User: How can a nanobody grip a sheet where hydrophobic side chains lie among charged ones? The target is bacterial citrate lyase acyl carrier protein.

Target sequence: MEIRKSAVAGTLESSDVQIMLSAGNNGIEFELVSDVAKQFGDAIKETITDVLNTYGVTDAAVSVVDKGALDMVIRARAIAVVQRALDIVDTPNWEVL

Starting nanobody: QVQLVESGGALVQPGGSLRLSCAASGFVSSILIMRWYRQAPGKEREWVAGIYVVLGSPSYEDSVKGRFTISRDDARNTVYLQMNSLKPEDTAVYYCAAITPDEDDPDYLSDYWGQGTQVTVSS

In silico complex, binder last:
Amino acid sequence: MEIRKSAVAGTLESSDVQIMLSAGNNGIEFELVSDVAKQFGDAIKETITDVLNTYGVTDAAVSVVDKGALDMVIRARAIAVVQRALDIVDTPNWEVL
Amino acid sequence: QVQLVESGGALVQPGGSLRLSCAASGFVSSILIMRWYRQAPGKEREWVAGIYVVLGSPSYEDSVKGRFTISRDDARNTVYLQMNSLKPEDTAVYYCAAITPDEDDPDYLSDYWGQGTQVTVSS
């Protein structure tokens, strides 16, 4: 699926994560800021990549500011931002493909 | 709205240094990220460097790591790109961009662009 608009989800507050998603042309590229990037940066990227792949997004620019979010928060924000960027927040479930 | 004014583009020799500036004005408190892009003749515009405004955290494209440094002056709402060890391959028009929440729907992003400044590295 193709990104239609650049979108954002989440905040810069403690225990939250802000994810910005834009169109890309060279796979999924990350710009990550996190106090725990050395220890958990790969896990943060993996969670967001898994969500993007679930929505069929193969090319994107992803900017992430993590303020200590749990994995379930990261996943929720990733789902929200990808739905916004694909313009499908209110789209009915489509069973074909 | 945000307005961006770039400056500092010049002709330099290989191995030389140059500092670009991007002054932001308008609703600058809403800016989330400032970025530098470049576009060489006959090529697509490519991302070079970015900085998160609130955190001051920089990021770089691989080919410029160690040679370029992005920084900002919060008091002047100005972002700099210090370019060292310049190569002919760095020849391009350099663009500054600011990324903000959209004015009508903050779930979306708007981007603002400067006019571009020419950097030429002559052999």

Advisor: It has to cover target V8, M20, V33 and V65 while accommodating the charges of E31 and R84. Numbering runs sequentially along each chain, not by an antibody scheme. All structures and binding effects here are computed, not measured.

User: Binder D107, in CDR3, makes a backbone hydrogen bond with target V8 and a salt bridge with R84. Would D107N bind better or worse?

Advisor: Neither; predicted binding is about the same, so D107 stays. Asparagine keeps the backbone bond and still rests against target R84, suggesting the salt bridge is dispensable.

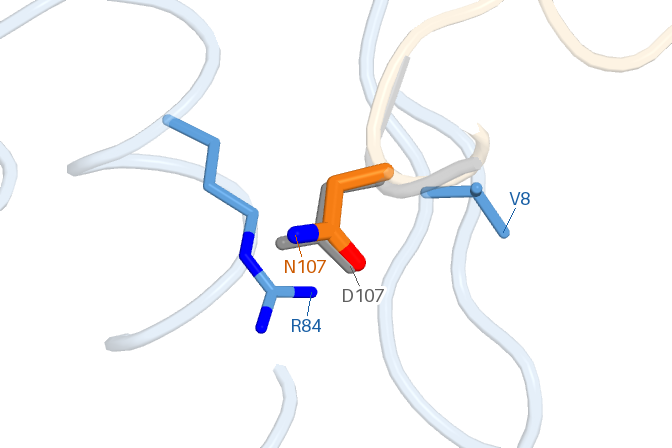
D107N with target V8 and R84, showing the old side chain in gray, the new in orange and target residues in blue. Throughout, dashed lines are the polar contacts of just the one model drawn; a bond that most other predictions lack is treated as absent in the text.

User: Binder S59 hydrogen-bonds to target E31, while binder L109 contacts target S6, A7, V8 and M20. After S59K and L109W together, how well does it bind?

Advisor: Far less well, by prediction. No reliable binding pose emerges, and this pair alone cannot show which substitution is responsible.

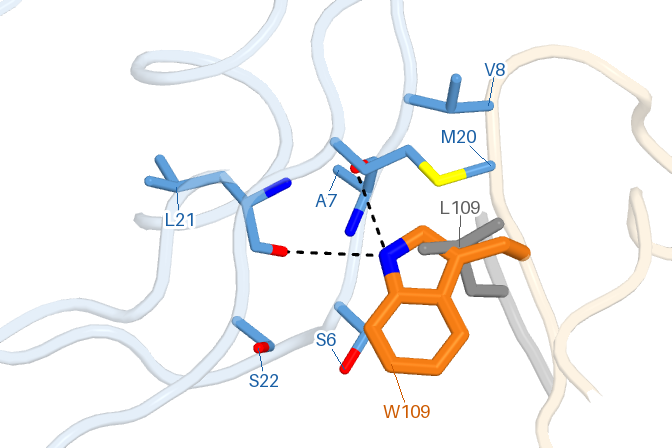
L109W with target S6, A7, V8 and M20.

User: Binder Y108 lies against target K5, A7 and R84, hydrogen-bonding to the R84 backbone. Does Y108Q bind more tightly?

Advisor: No; predicted binding is much weaker, with no dependable pose. Glutamine can hydrogen-bond, but probably cannot replace the ring's broad packing surface.

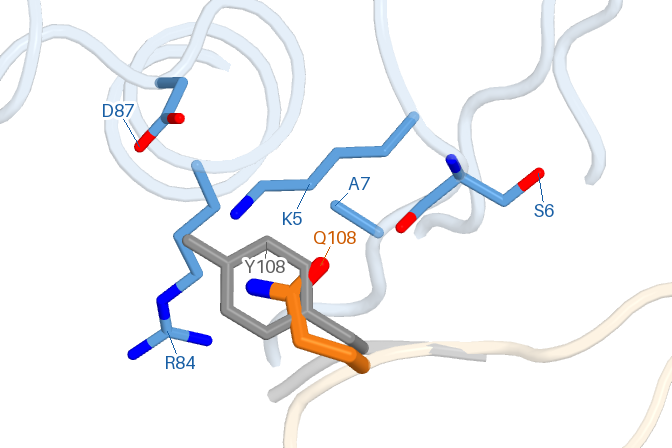
Y108Q with target K5, A7 and R84.

User: Binder G50, in CDR2, only grazes target E31. Would G50R bind better or worse?

Advisor: Much worse in the prediction, and its placement is uncertain. Arginine could complement the glutamate's charge, but there may be no room for it.

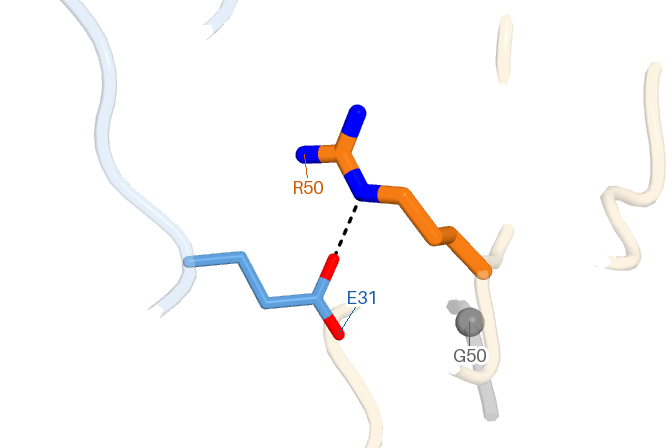
G50R with target E31.

User: How well does the nanobody bind after S59K alone, replacing the serine that bonds to target E31?

Advisor: It is expected to bind far less well, with no trustworthy pose. This substitution is damaging by itself, perhaps because lysine is too large here despite its favorable charge.

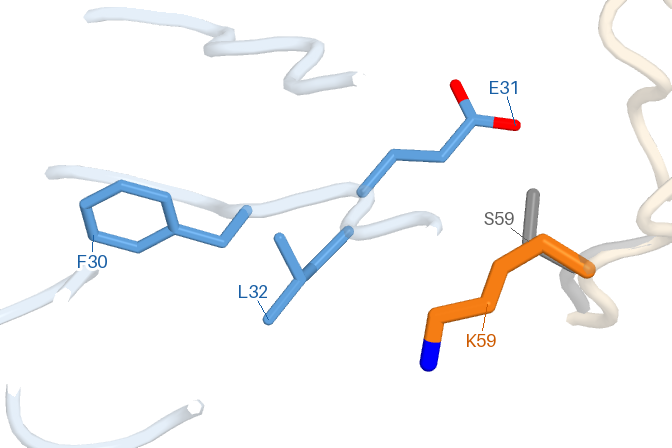
S59K with target F30, E31 and L32.

User: Binder L109 also makes a backbone hydrogen bond with target S6. Does L109W alone bind more tightly?

Advisor: No; computed binding is far weaker and the pose is unresolved, so either half of the earlier pair suffices to do harm. Tryptophan probably overfills the space between target V8 and M20.

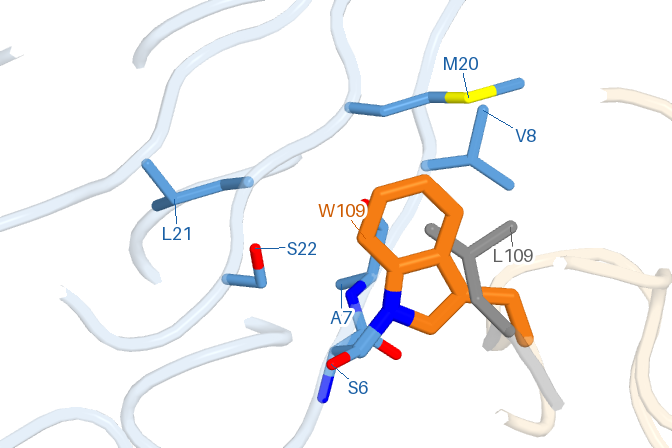
L109W with target S6, A7, V8 and M20.

User: Binder L32 touches target M20, and binder Y108 covers target K5, A7 and R84. Would L32I with Y108R be better or worse?

Advisor: Predicted binding is far worse, without a credible pose. Replacing the ring with a positive charge near target K5 and R84 could explain it, but L32I may contribute.

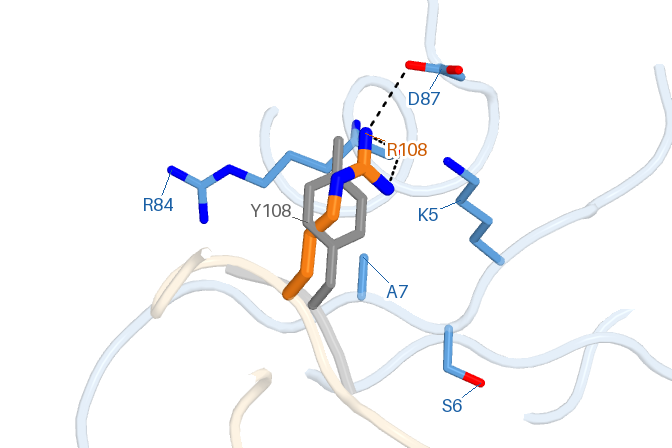
Y108R with target K5, A7 and R84.

User: Binder Y52 contacts target E31, V33 and V65 and hydrogen-bonds to the V64 backbone; binder I99 has no consistent contact. After Y52I and I99L, how well does it bind?

Advisor: Better, by prediction, making this the best design so far. Binder I52 loses the hydrogen bond but keeps the packing and adds target S63, while binder L99 brushes target S22.

Elsewhere, binder R35 gains a hydrogen bond to target S22 and packing against E31, binder R45 gains a backbone hydrogen bond to target N25, and binder S59 loses its bond to target E31. A smaller residue at 52 may let the nanobody settle differently, though neither substitution can be credited alone.

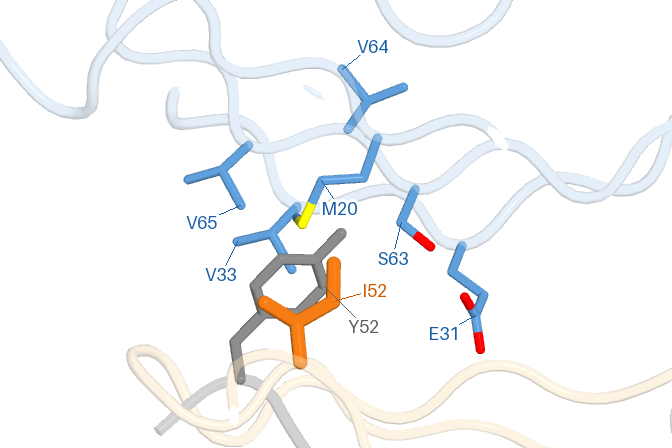
Y52I with target E31, V33, S63, V64 and V65.

User: In that design, binder D107 meets target V8 and R84, and binder L109 lies over target S6 to V8 and M20. Does adding D107W and L109T tighten binding?

Advisor: No; modelled binding is far weaker, with no reliable placement. Crowding at 107, lost hydrophobic contact at 109, or both could disturb CDR3's backbone pairing with the target.

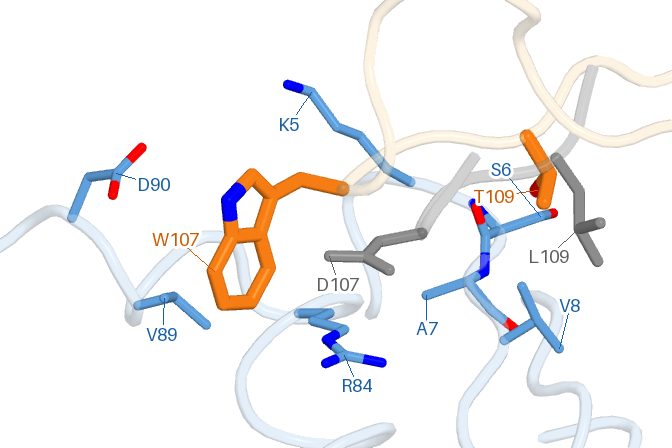
D107W and L109T, overlaid on the earlier design's pose, with target S6, A7, V8 and R84.

User: Binder S59 now simply rests against target E31. Would S59V bind better or worse than the best design so far?

Advisor: Far worse, the prediction says, and the pose is uncertain. Since lysine also fares badly, this spot beside the glutamate seems to need something small and polar.

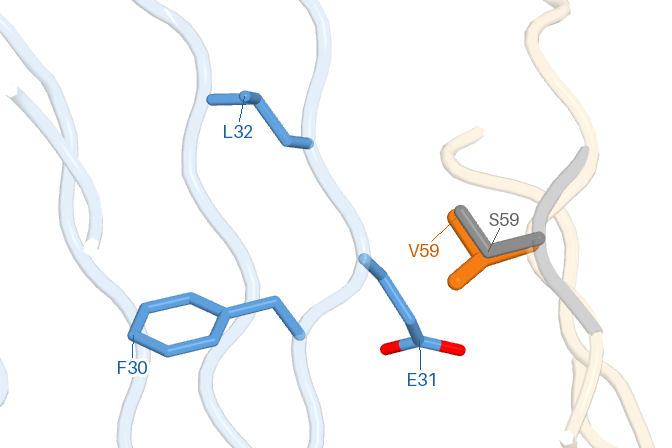
S59V, overlaid on the earlier design's pose, with target F30, E31 and L32.

User: Binder D107 pairs with the charge of target R84. After D107E, how well does it bind?

Advisor: Predicted binding drops sharply, leaving no dependable pose. Glutamate keeps the charge but is longer, whereas the tolerated asparagine keeps the shape, so geometry probably matters more.

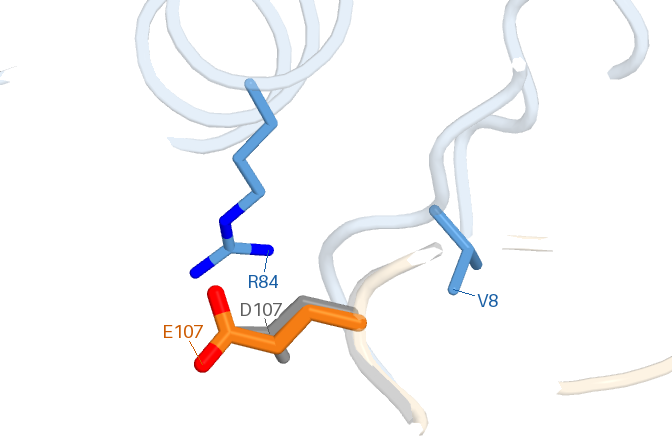
D107E with target V8 and R84.

User: Binder P106 lightly touches target V8, beside D107's backbone bond to it. Does P106E with D107E bind more tightly?

Advisor: No; expected binding is much weaker, with no settled pose. D107E is already harmful alone, so the effect of P106E is unclear.

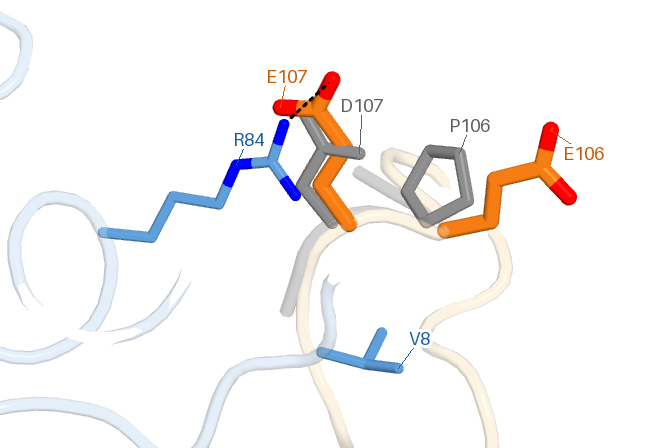
P106E and D107E with target V8 and R84.

User: Would D107V, at the same contact with target V8 and R84, be better or worse?

Advisor: This mutant is predicted to bind far worse and cannot be placed reliably. Valine's branched, nonpolar side chain may not support the loop shape that aspartate and asparagine allow.

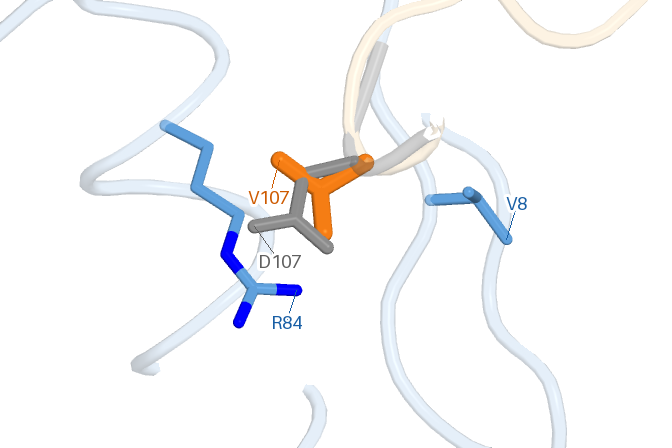
D107V with target V8 and R84.

User: Binder I52 contacts target E31, V33, S63 and V65, and binder Y108 contacts target K5, A7 and R84. How well does it bind after I52P and Y108T?

Advisor: Far less well in the prediction, with no convincing pose. Proline may distort CDR2 and threonine lacks the ring's surface, but their effects cannot be separated.

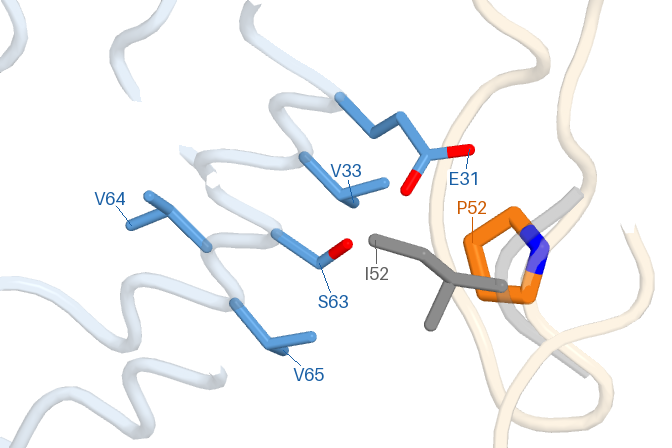
I52P, overlaid on the earlier design's pose, with target E31, V33, S63 and V65.

User: Binder D111, in CDR3, only skims target S6. Does D111T bind more tightly?

Advisor: Yes, predicted binding is tighter, and D111T joins the best design so far. Threonine also just skims target S6, while binder R35 loses its packing against target E31 and binder Y108 its bond to the target R84 backbone. These contacts do not explain the gain.

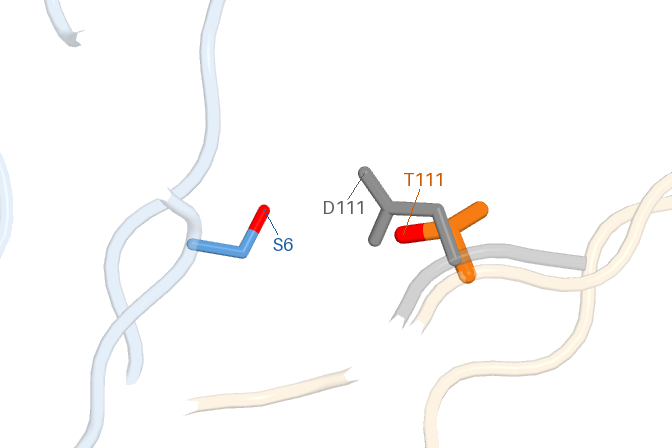
D111T with target S6.

User: Binder I33, in CDR1, sits against target M20. Would the I33V mutant bind the target better or worse than the best design so far?

Advisor: Better, as modelled, so the substitution is kept. Binder V33 still contacts target M20, and the R35 and Y108 contacts just lost return. Trimming a methyl group may let the surrounding interface fit more closely.

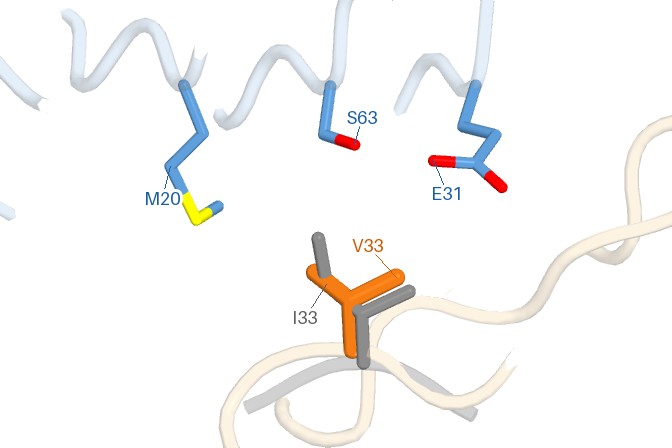
I33V with target M20, E31 and S63.

User: Which design comes out best overall?

Advisor: The one carrying I33V, Y52I, I99L and D111T. It is predicted to bind far better than the start, with moderate confidence in its modelled interface.

Final sequence: QVQLVESGGALVQPGGSLRLSCAASGFVSSILVMRWYRQAPGKEREWVAGIIVVLGSPSYEDSVKGRFTISRDDARNTVYLQMNSLKPEDTAVYYCAALTPDEDDPDYLSTYWGQGTQVTVSS

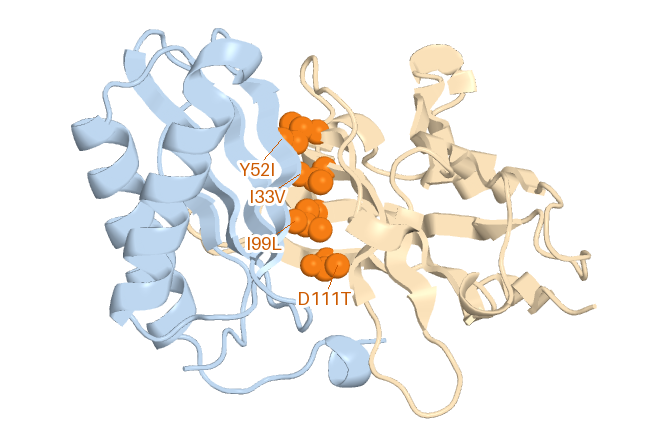
The final complex, with the target pale blue, the binder pale orange and side chains that differ from the start as orange spheres.

User: What does this target want from a binder?

Advisor: The predictions favor a CDR3 that pairs its backbone with target S6 and V8. In the binder, that means a short polar aspartate or asparagine at 107, tyrosine at 108 against target K5, A7 and R84, and leucine at 109 reaching target M20.

Across the sheet, they favor aliphatic binder residues: L32 and V33 on target M20, and I52, tested alongside L99, on target V33 and V65. Target E31 takes a salt bridge from binder R35 and a hydrogen bond from binder W47, with the binder's small G50 and S59 nearby. Threonine is preferred to aspartate at binder 111, for unclear reasons.

The predictions argue against long positive side chains at binder 50 or 59, valine at 59 or 107, lengthening 107, removing the ring at 108 and enlarging 109. At these positions, fit appears to count for more than matching charges.